Researcher: The target is the twitching motility protein PilT: MVIVALDTNALMVPVELEIRIFEELELLLPSPEFVIPEPVLQELSSLKHGKGVASRAARVGLDLAKMRCKIIKTENAAADESFLELSYTSQIDYVVTNDLSLRDRLLGTGIPVVGVRGQNTLHIMEP

The starting nanobody, numbered sequentially like the target, is: QVQLVESGGGLVQAGGSLRLSCAASGFTSSILYFGWYRQAPGKEREFVAAIPAPDGSTYYADSVKGRFTISRDNAKNTVYLQMNSLKPEDTAVYYCAVRLKNARVRPRGAHYWGQGTQVTVSS

Structure prediction before any mutation:
């Protein structure tokens, strides 16, 4: 069993890229349990109030977060910093993100990162 | 047979400074980072600071930013925590930790811990 944290954009992938992100993660990783830090939930909540595809993706992502993820409280209110907090406090095994800056920082803490490739597939980047 | 030995703790008045040291030995794989953690009585252990090896940005808990500085002597495998402007709420046992690059152990639980050194800040 591994603990898998998702960033805000990863939760919006099902609408934006038509990917069944949780099902794909279950195929890729051994018995994953999904978590998000509380700042990610707040980001989704603020994004859902706009218009267009991004707003709809945020509303769906928020519903998926509530249905499929455990919400973890963090001291840091910034989403990127909350993932680093979770890594340094040994609460997570993987992070799902396409953010290159966050990815590089997380690899430096010794956790692998899952990204979305072209053709809507997932791949693991090892530290 | 990884060993982490902390030193430099003690009693100091509020506003004072201490420098903690941690010497690491006995490891067989590369160090990813050194970390400092602390535990006050009745509280869970909390993260203080980390320094990646050999390169990378240091990282600090919000409660110590601007007051504490983590540094490392690569030749001696020793990490330091310079603690300035100490407050009574900094009172805790301070633990040195190391995370090794180990593909056979999940990221959670990959830390090795020292025995701790007591820091007491009186008002």
């Amino acid at each position: 069993m591994v603990i898998v944290a998702l960033d805000t954009n990863a939760l919006m992938v099902p609408v934006e890229l038509e990917i069944r992100i949780f099902e794909e993660l279950e195929l890729l990783l051994p018995s994953p349990e999904f978590v998000i830090p509380e700042p990610v939930l707040q980001e989704l909540s603020s994004l859902k109030h706009g218009k267009g595809v991004a707003s709809r993706a945020a509303r769906v992502g928020l519903d998926l977060a509530k249905m499929r993820c455990k919400i973890i409280k963090t001291e840091n209110a910034a989403a990127d910093e909350s993932f680093l907090e979770l890594s340094y406090t040994s609460q997570i095994d993987y992070v799902v993100t396409n953010d290159l800056s966050l990815r590089d920082r997380l690899l430096g803490t010794g956790i692998p990162v899952v990204g979305v490739r072209g053709q809507n597939t997932l791949h693991i980047m090892e530290p | 047979q990884v060993q982490l030995v902390e030193s430099g703790g003690g009693l100091v008045q509020a506003g004072g400074s201490l420098r903690l040291s941690c010497a690491a030995s006995g490891f067989t794989s590369s160090i990813l980072y050194f970390g400092w953690y602390r535990q006050a009585p009745g509280k869970e252990r909390e993260f203080v600071a980390a320094i990646p090896a050999p390169d990378g940005s240091t990282y600090y808990a919000d409660s110590v930013k601007g007051r504490f500085t983590i540094s490392r002597d690569n030749a001696k495998n020793t990490v330091y925590l310079q603690m300035n402007s100490l407050k009574p709420e900094d009172t805790a046992v301070y633990y040195c930790a190391v995370r090794l690059k180990n593909a056979r152990v999940r990221p959670r639980g990959a830390h090795y811990w020292g025995q701790g050194t007591q820091v007491t800040v009186s008002s």

Modeller: All structures and outcomes here are model predictions, plausible but unverified by measurement.

Researcher: Consider L32I. Does it raise, lower or preserve binding?

Modeller: It raises predicted binding and becomes the running best. In CDR1, leucine only grazes target G108, T109 and G110. Isoleucine rests against target T109 and G110 as the pose shifts, so branching nearer the backbone may suit this surface.

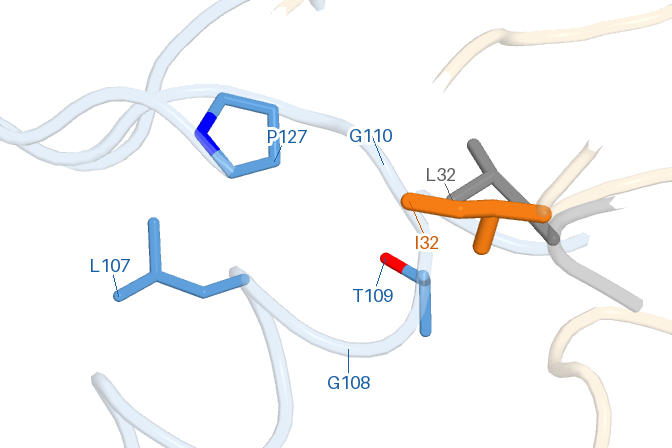
L32I near target G108, T109 and G110, with the old side chain gray, the new one orange and target residues blue. Only one of the repeated predictions is pictured each time, with dashes for its possible hydrogen bonds; only those that persist from model to model count as bonds in the text.

Researcher: How should A110F rank against the running best?

Modeller: Far below it in predicted binding, so it is dropped. This CDR3 alanine has no steady contact, yet with phenylalanine no reliable pose emerges. The contacts don't explain why.

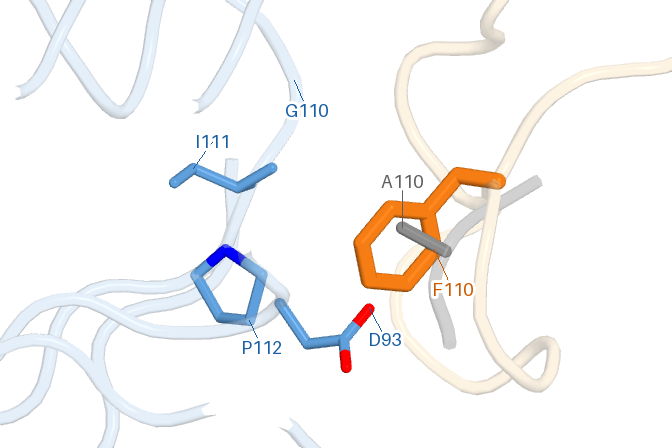
A110F near target D93, G110, I111 and P112.

Researcher: Give a verdict on R99Y/A103V/G109R: tighter, looser or the same?

Modeller: Predicted to be much looser, with no dependable pose, and discarded. In CDR3, R99 hydrogen-bonds to target S87, S90 and the T109 backbone, a network tyrosine is unlikely to reproduce. Binder A103 and G109 only brush the target, though enlarging them could also contribute.

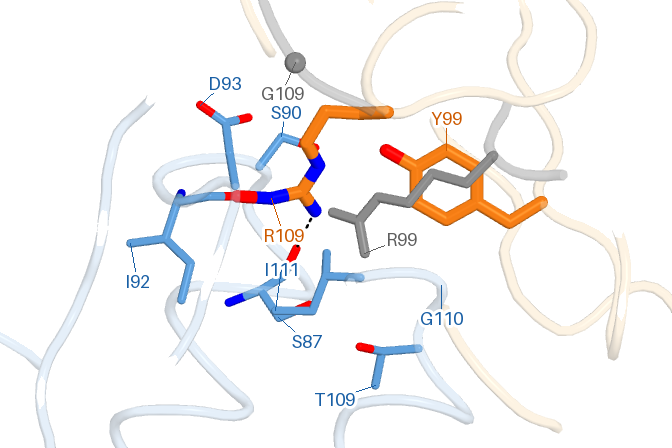
R99Y and G109R near target S87, S90, D93 and T109.

Researcher: Would you expect Y33S/N102Y to loosen the binder's hold?

Modeller: Yes, the predicted hold is far weaker and the pose uncertain, so the running best stays. Y33 in CDR1 lies against target Y88 and hydrogen-bonds to its backbone, which serine may be too short to do. N102 in CDR3 only skims target E126 and P127. Either swap could be responsible.

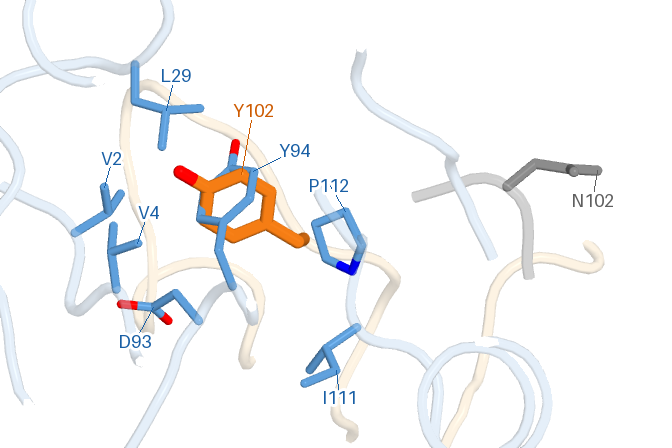
N102Y near target D93, Y94 and P112, with the mutant laid onto the earlier pose.

Researcher: Does R99F/A103M make it bind better?

Modeller: No, it is predicted to bind far worse, lacks a trustworthy pose and is set aside. Phenylalanine cannot supply the side-chain hydrogen bonds of binder R99. That is a plausible cause, though A103M is not separated from it.

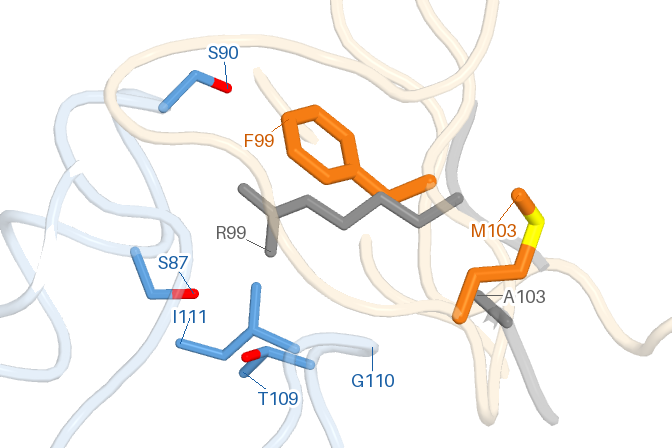
R99F/A103M with target S87, S90 and T109, the mutant laid onto the earlier pose.

Researcher: Is P52V/R106L a better binder than the running best?

Modeller: Yes, it is predicted to be better and is carried forward. In CDR2, valine sits against target Y88 as proline did, while CDR3 position 106 has no steady contact before or after. The pose shifts, however. Binder Y59 meets target E85, binder R104 meets target P127, and binder V105 forms a backbone hydrogen bond with target G110. Binder D62 also leaves the like-charged target E75. The gain may be indirect, and neither swap can claim it alone.

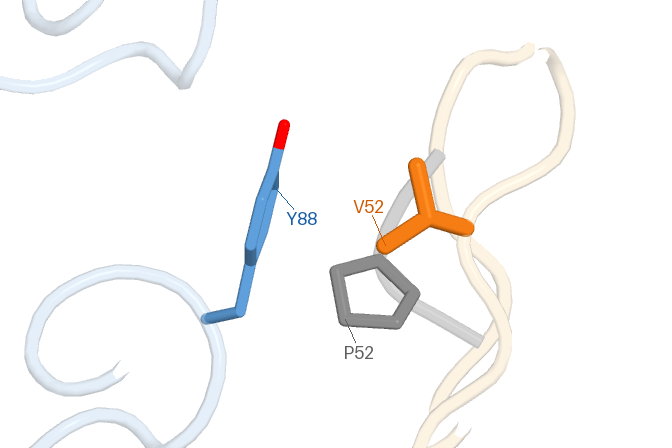
P52V beside target Y88, with the old binder laid onto the new pose.

Researcher: Consider R108E. Does binding rise, fall or hold?

Modeller: Predicted binding falls, so arginine stays. R108 in CDR3 lies along target I3 and S90 to D93, with a salt bridge and a backbone hydrogen bond to D93. Glutamate only grazes target M1, and the shifted pose loses the binder V105 backbone bond. Reversing the charge beside an aspartate probably explains this.

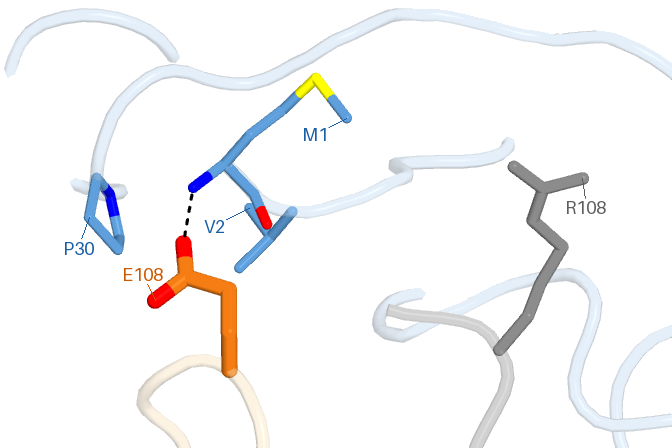
R108E near target M1, V2 and P30, with the old binder laid onto the new pose.

Researcher: Where does V52N/R104W rank?

Modeller: Far below the running best in the predictions, with no convincing pose, so it is not kept. In CDR3, R104 hydrogen-bonds to target Y94 and pairs with target E126, and tryptophan lacks the charge for that pairing. Asparagine also puts a polar group where binder V52 meets target Y88. Both could hurt.

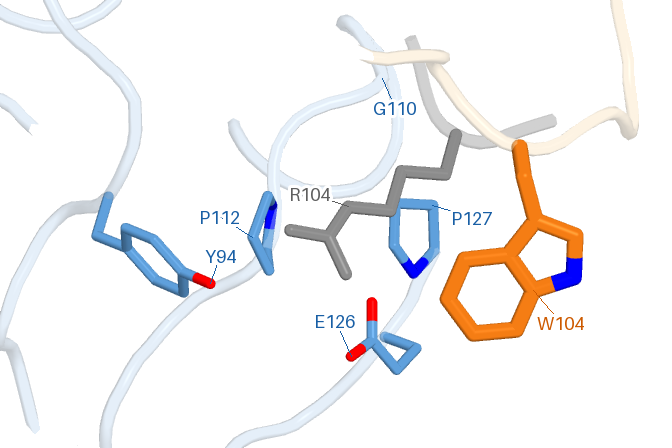
R104W near target Y94, P112, E126 and P127, with the mutant laid onto the earlier pose.

Researcher: Your verdict on P54S/A103G?

Modeller: Tighter in the model, making it the new running best. CDR2 position 54 has no steady contact either way, and G103, like alanine, just brushes target G110 and P127. Binder R104 even loses some packing against target E126. Altered loop flexibility might help, but the contacts don't account for the gain.

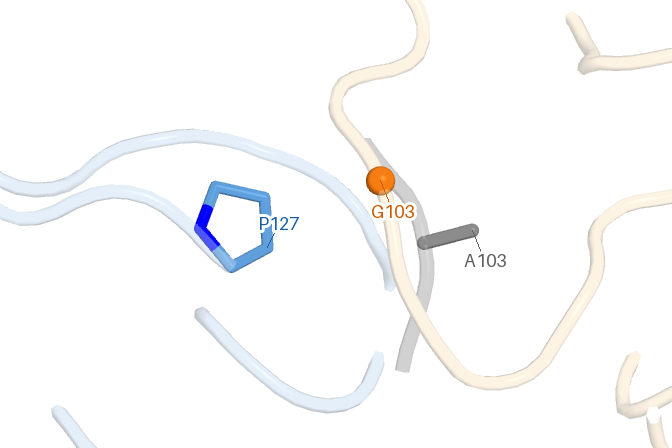
A103G near target P127.

Researcher: Would Y33Q/R104I loosen the hold?

Modeller: Yes, greatly, by prediction, and it is dropped. Glutamine keeps tyrosine's contacts with target Y88. Isoleucine loses R104's hydrogen bond to target Y94, its salt bridge to E126 and its contact with P112 and P127. The neighbouring binder V105 backbone bond goes too. That points to R104I without isolating it.

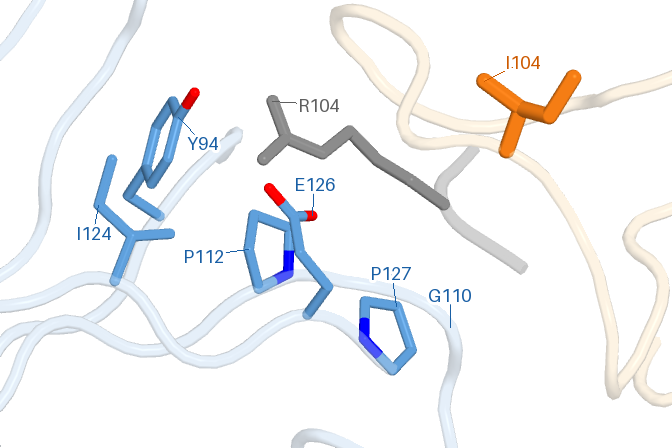
R104I near target Y94, P112, E126 and P127.

Researcher: Does I32Y/L106V/R108S improve binding?

Modeller: No, predicted binding is far worse and the pose unresolved, so the running best stands. Serine cannot replace R108's salt bridge to target D93. Binder L106, now against that same aspartate, shrinks, and tyrosine may crowd target T109 where binder I32 fits. The effects cannot be separated.

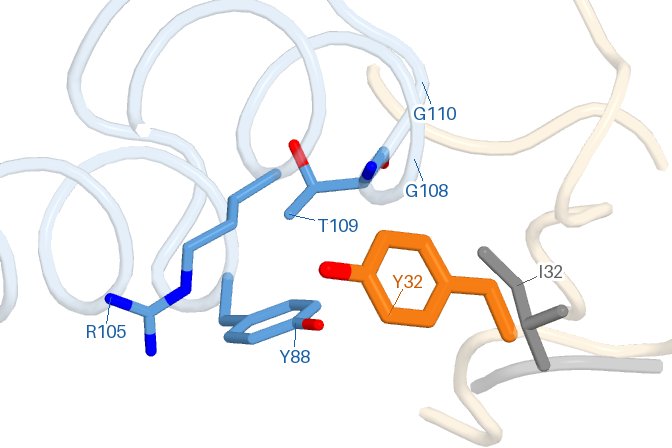
I32Y near target G108, T109 and G110, with the mutant laid onto the earlier pose.

Researcher: Is Y33K/L106T the better binder?

Modeller: No, it is predicted to be much poorer and is discarded. Lysine keeps the contacts with target Y88 and adds a hydrogen bond to target S90, but binder R99 loses its own bond to that serine. Threonine gives up leucine's contact with target D93, and binder R104 leaves target Y94 and P112. The new bond seems not to repay these losses.

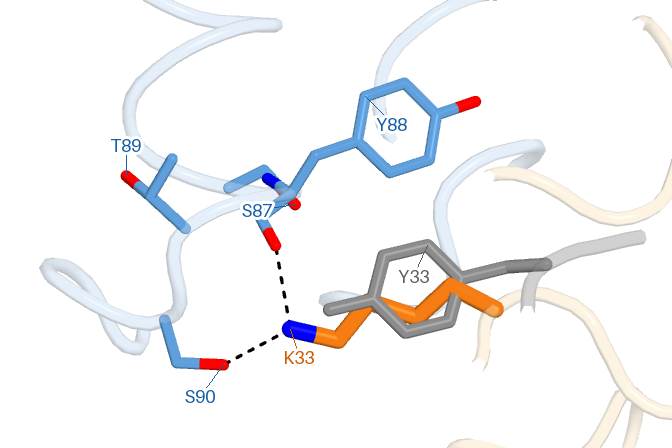
Y33K near target S87, Y88, T89 and S90.

Researcher: Consider Y33L/A110F/H111D. What happens to binding?

Modeller: It rises in the model, and this mutant becomes the running best. Leucine trades tyrosine's contacts with target Y88 for a nonpolar contact with target T109. As the pose shifts, binder I32 gains target G108 and G110, and framework Y37 moves its hydrogen bond from target S90 to the Y88 backbone. In CDR3, F110 only skims target Y88 and S90, and D111 has no steady contact. No swap earns the credit alone, but A110F, so costly by itself earlier, appears to depend on its surroundings.

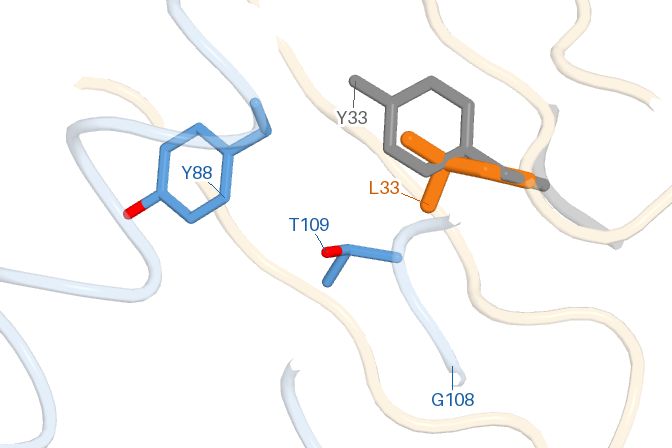
Y33L near target Y88, G108 and T109, with the old binder laid onto the new pose.

Researcher: How does N102I/R108M rank?

Modeller: Far below the running best in predicted binding, so it is not kept. Binder position 102 has no steady contact either way. Methionine retains the backbone bond to target D93 but loses the salt bridge and the contacts with target I3, S90 and I92. A long chain without the charge appears insufficient.

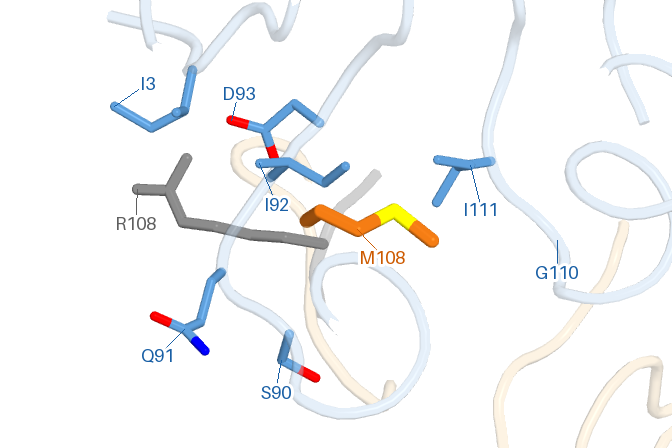
R108M near target I3, S90, I92 and D93.

Researcher: Tighter, looser or the same for R99K/L106I/P107Y?

Modeller: Looser, by prediction, and it is dropped. Lysine bonds to target S90 but loses arginine's bonds to target S87 and T109, suggesting that charge alone is not enough. In CDR3, tyrosine gains target P127 and a backbone bond to D93 but loses proline's contact with target I111. Binder position 106 remains marginal.

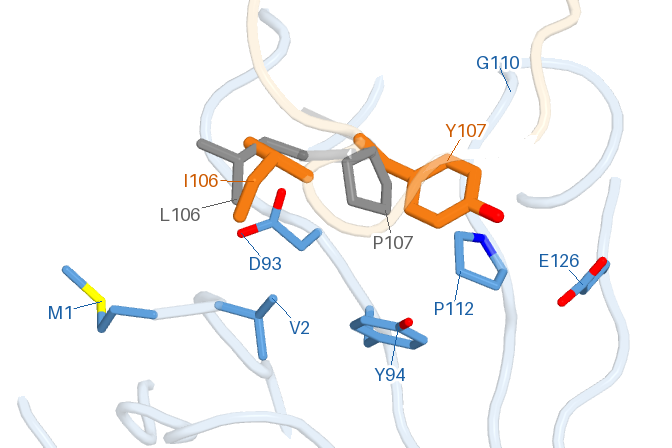
P107Y and L106I near target M1, V2, D93, Y94 and P112.

Researcher: Would you expect R99Y/L106I/F110H to weaken the hold?

Modeller: Yes, it is predicted to be far weaker, with no reliable pose, so the running best stays. Binder L106 and F110 make only glancing contacts, which leaves the loss of R99's hydrogen bonds to target S87 and T109 as the likeliest cause.

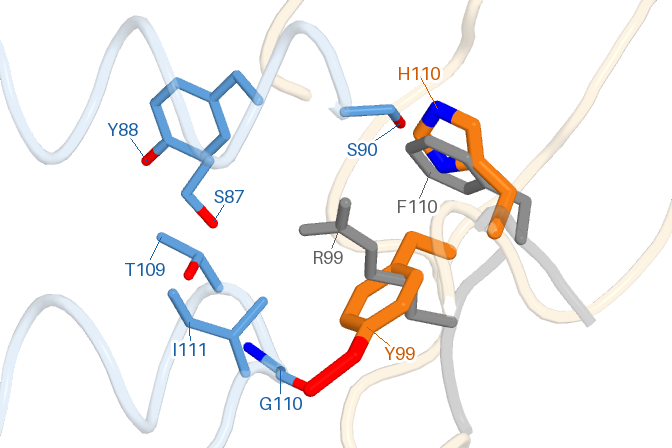
R99Y and F110H near target S87, Y88, S90 and T109.

Researcher: Does I32Y/R99L bind better?

Modeller: No, it is modelled as far worse, without a dependable pose, and is set aside. Leucine cannot make R99's side-chain hydrogen bonds, and tyrosine may be too bulky where I32 nestles against target G108, G110 and P127. Either could be decisive.

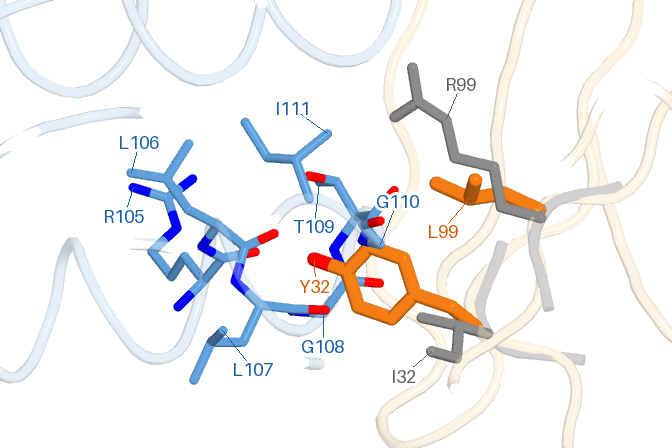
I32Y/R99L near target G108, T109 and G110, with the mutant laid onto the earlier pose.

Researcher: Is Y59N/P107L better than the running best?

Modeller: No, it is predicted to be much poorer and is discarded. In CDR2, the smaller asparagine keeps target Y88 but loses L84. Leucine keeps target D93 but loses proline's contacts with target Y94, I111 and P112. Both swaps seem to give up useful nonpolar contact.

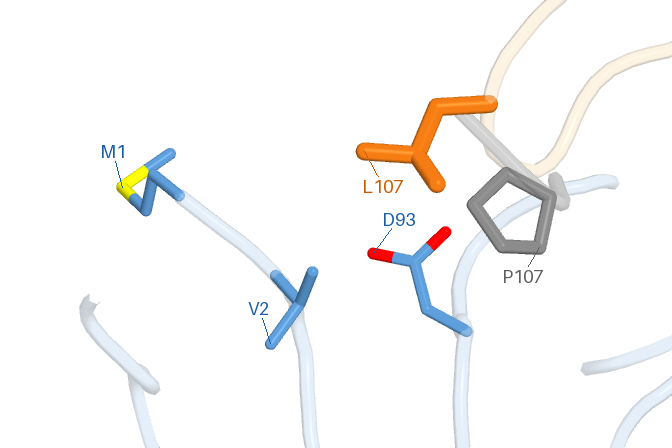
P107L near target M1, V2 and D93, with the old binder laid onto the new pose.

Researcher: Which design is best overall?

Modeller: The one carrying L32I/Y33L/P52V/P54S/A103G/R106L/A110F/H111D, with a confidently modelled interface and far better predicted binding than the start: QVQLVESGGGLVQAGGSLRLSCAASGFTSSIILFGWYRQAPGKEREFVAAIVASDGSTYYADSVKGRFTISRDNAKNTVYLQMNSLKPEDTAVYYCAVRLKNGRVLPRGFDYWGQGTQVTVSS

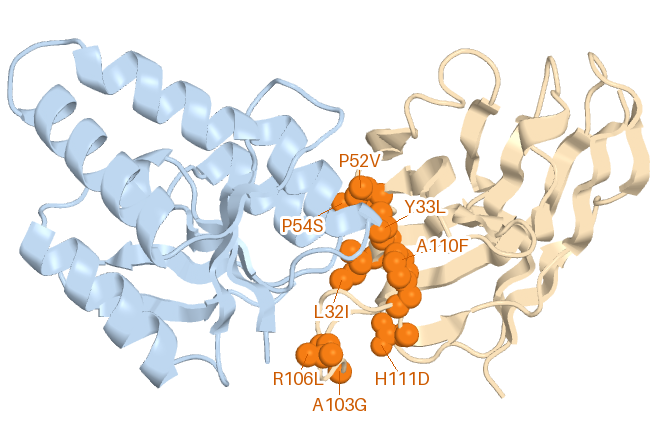
The final complex, with the target pale blue, the binder pale orange and the changed side chains as orange spheres.

Researcher: What does this target want from a binder?

Modeller: The predictions favor arginines in CDR3: R99 to hydrogen-bond with target S87 and T109, R108 to pair with target D93, and, less certainly, R104, which finally bonds to the target G110 backbone. Of these, only position 108 is swapped alone.

They also favor aliphatic side chains at binder 32, 33 and 52 against target G108 to G110, and P107 against target Y94, I111 and P112. Binder aromatics Y37, F47 and Y59 surround target Y88.

They disfavor an acid at binder 108 and mutants that remove those arginines, put tyrosine at 32 or replace P107. Swaps with little direct contact can accompany gains or losses, so each needs judging in its current background.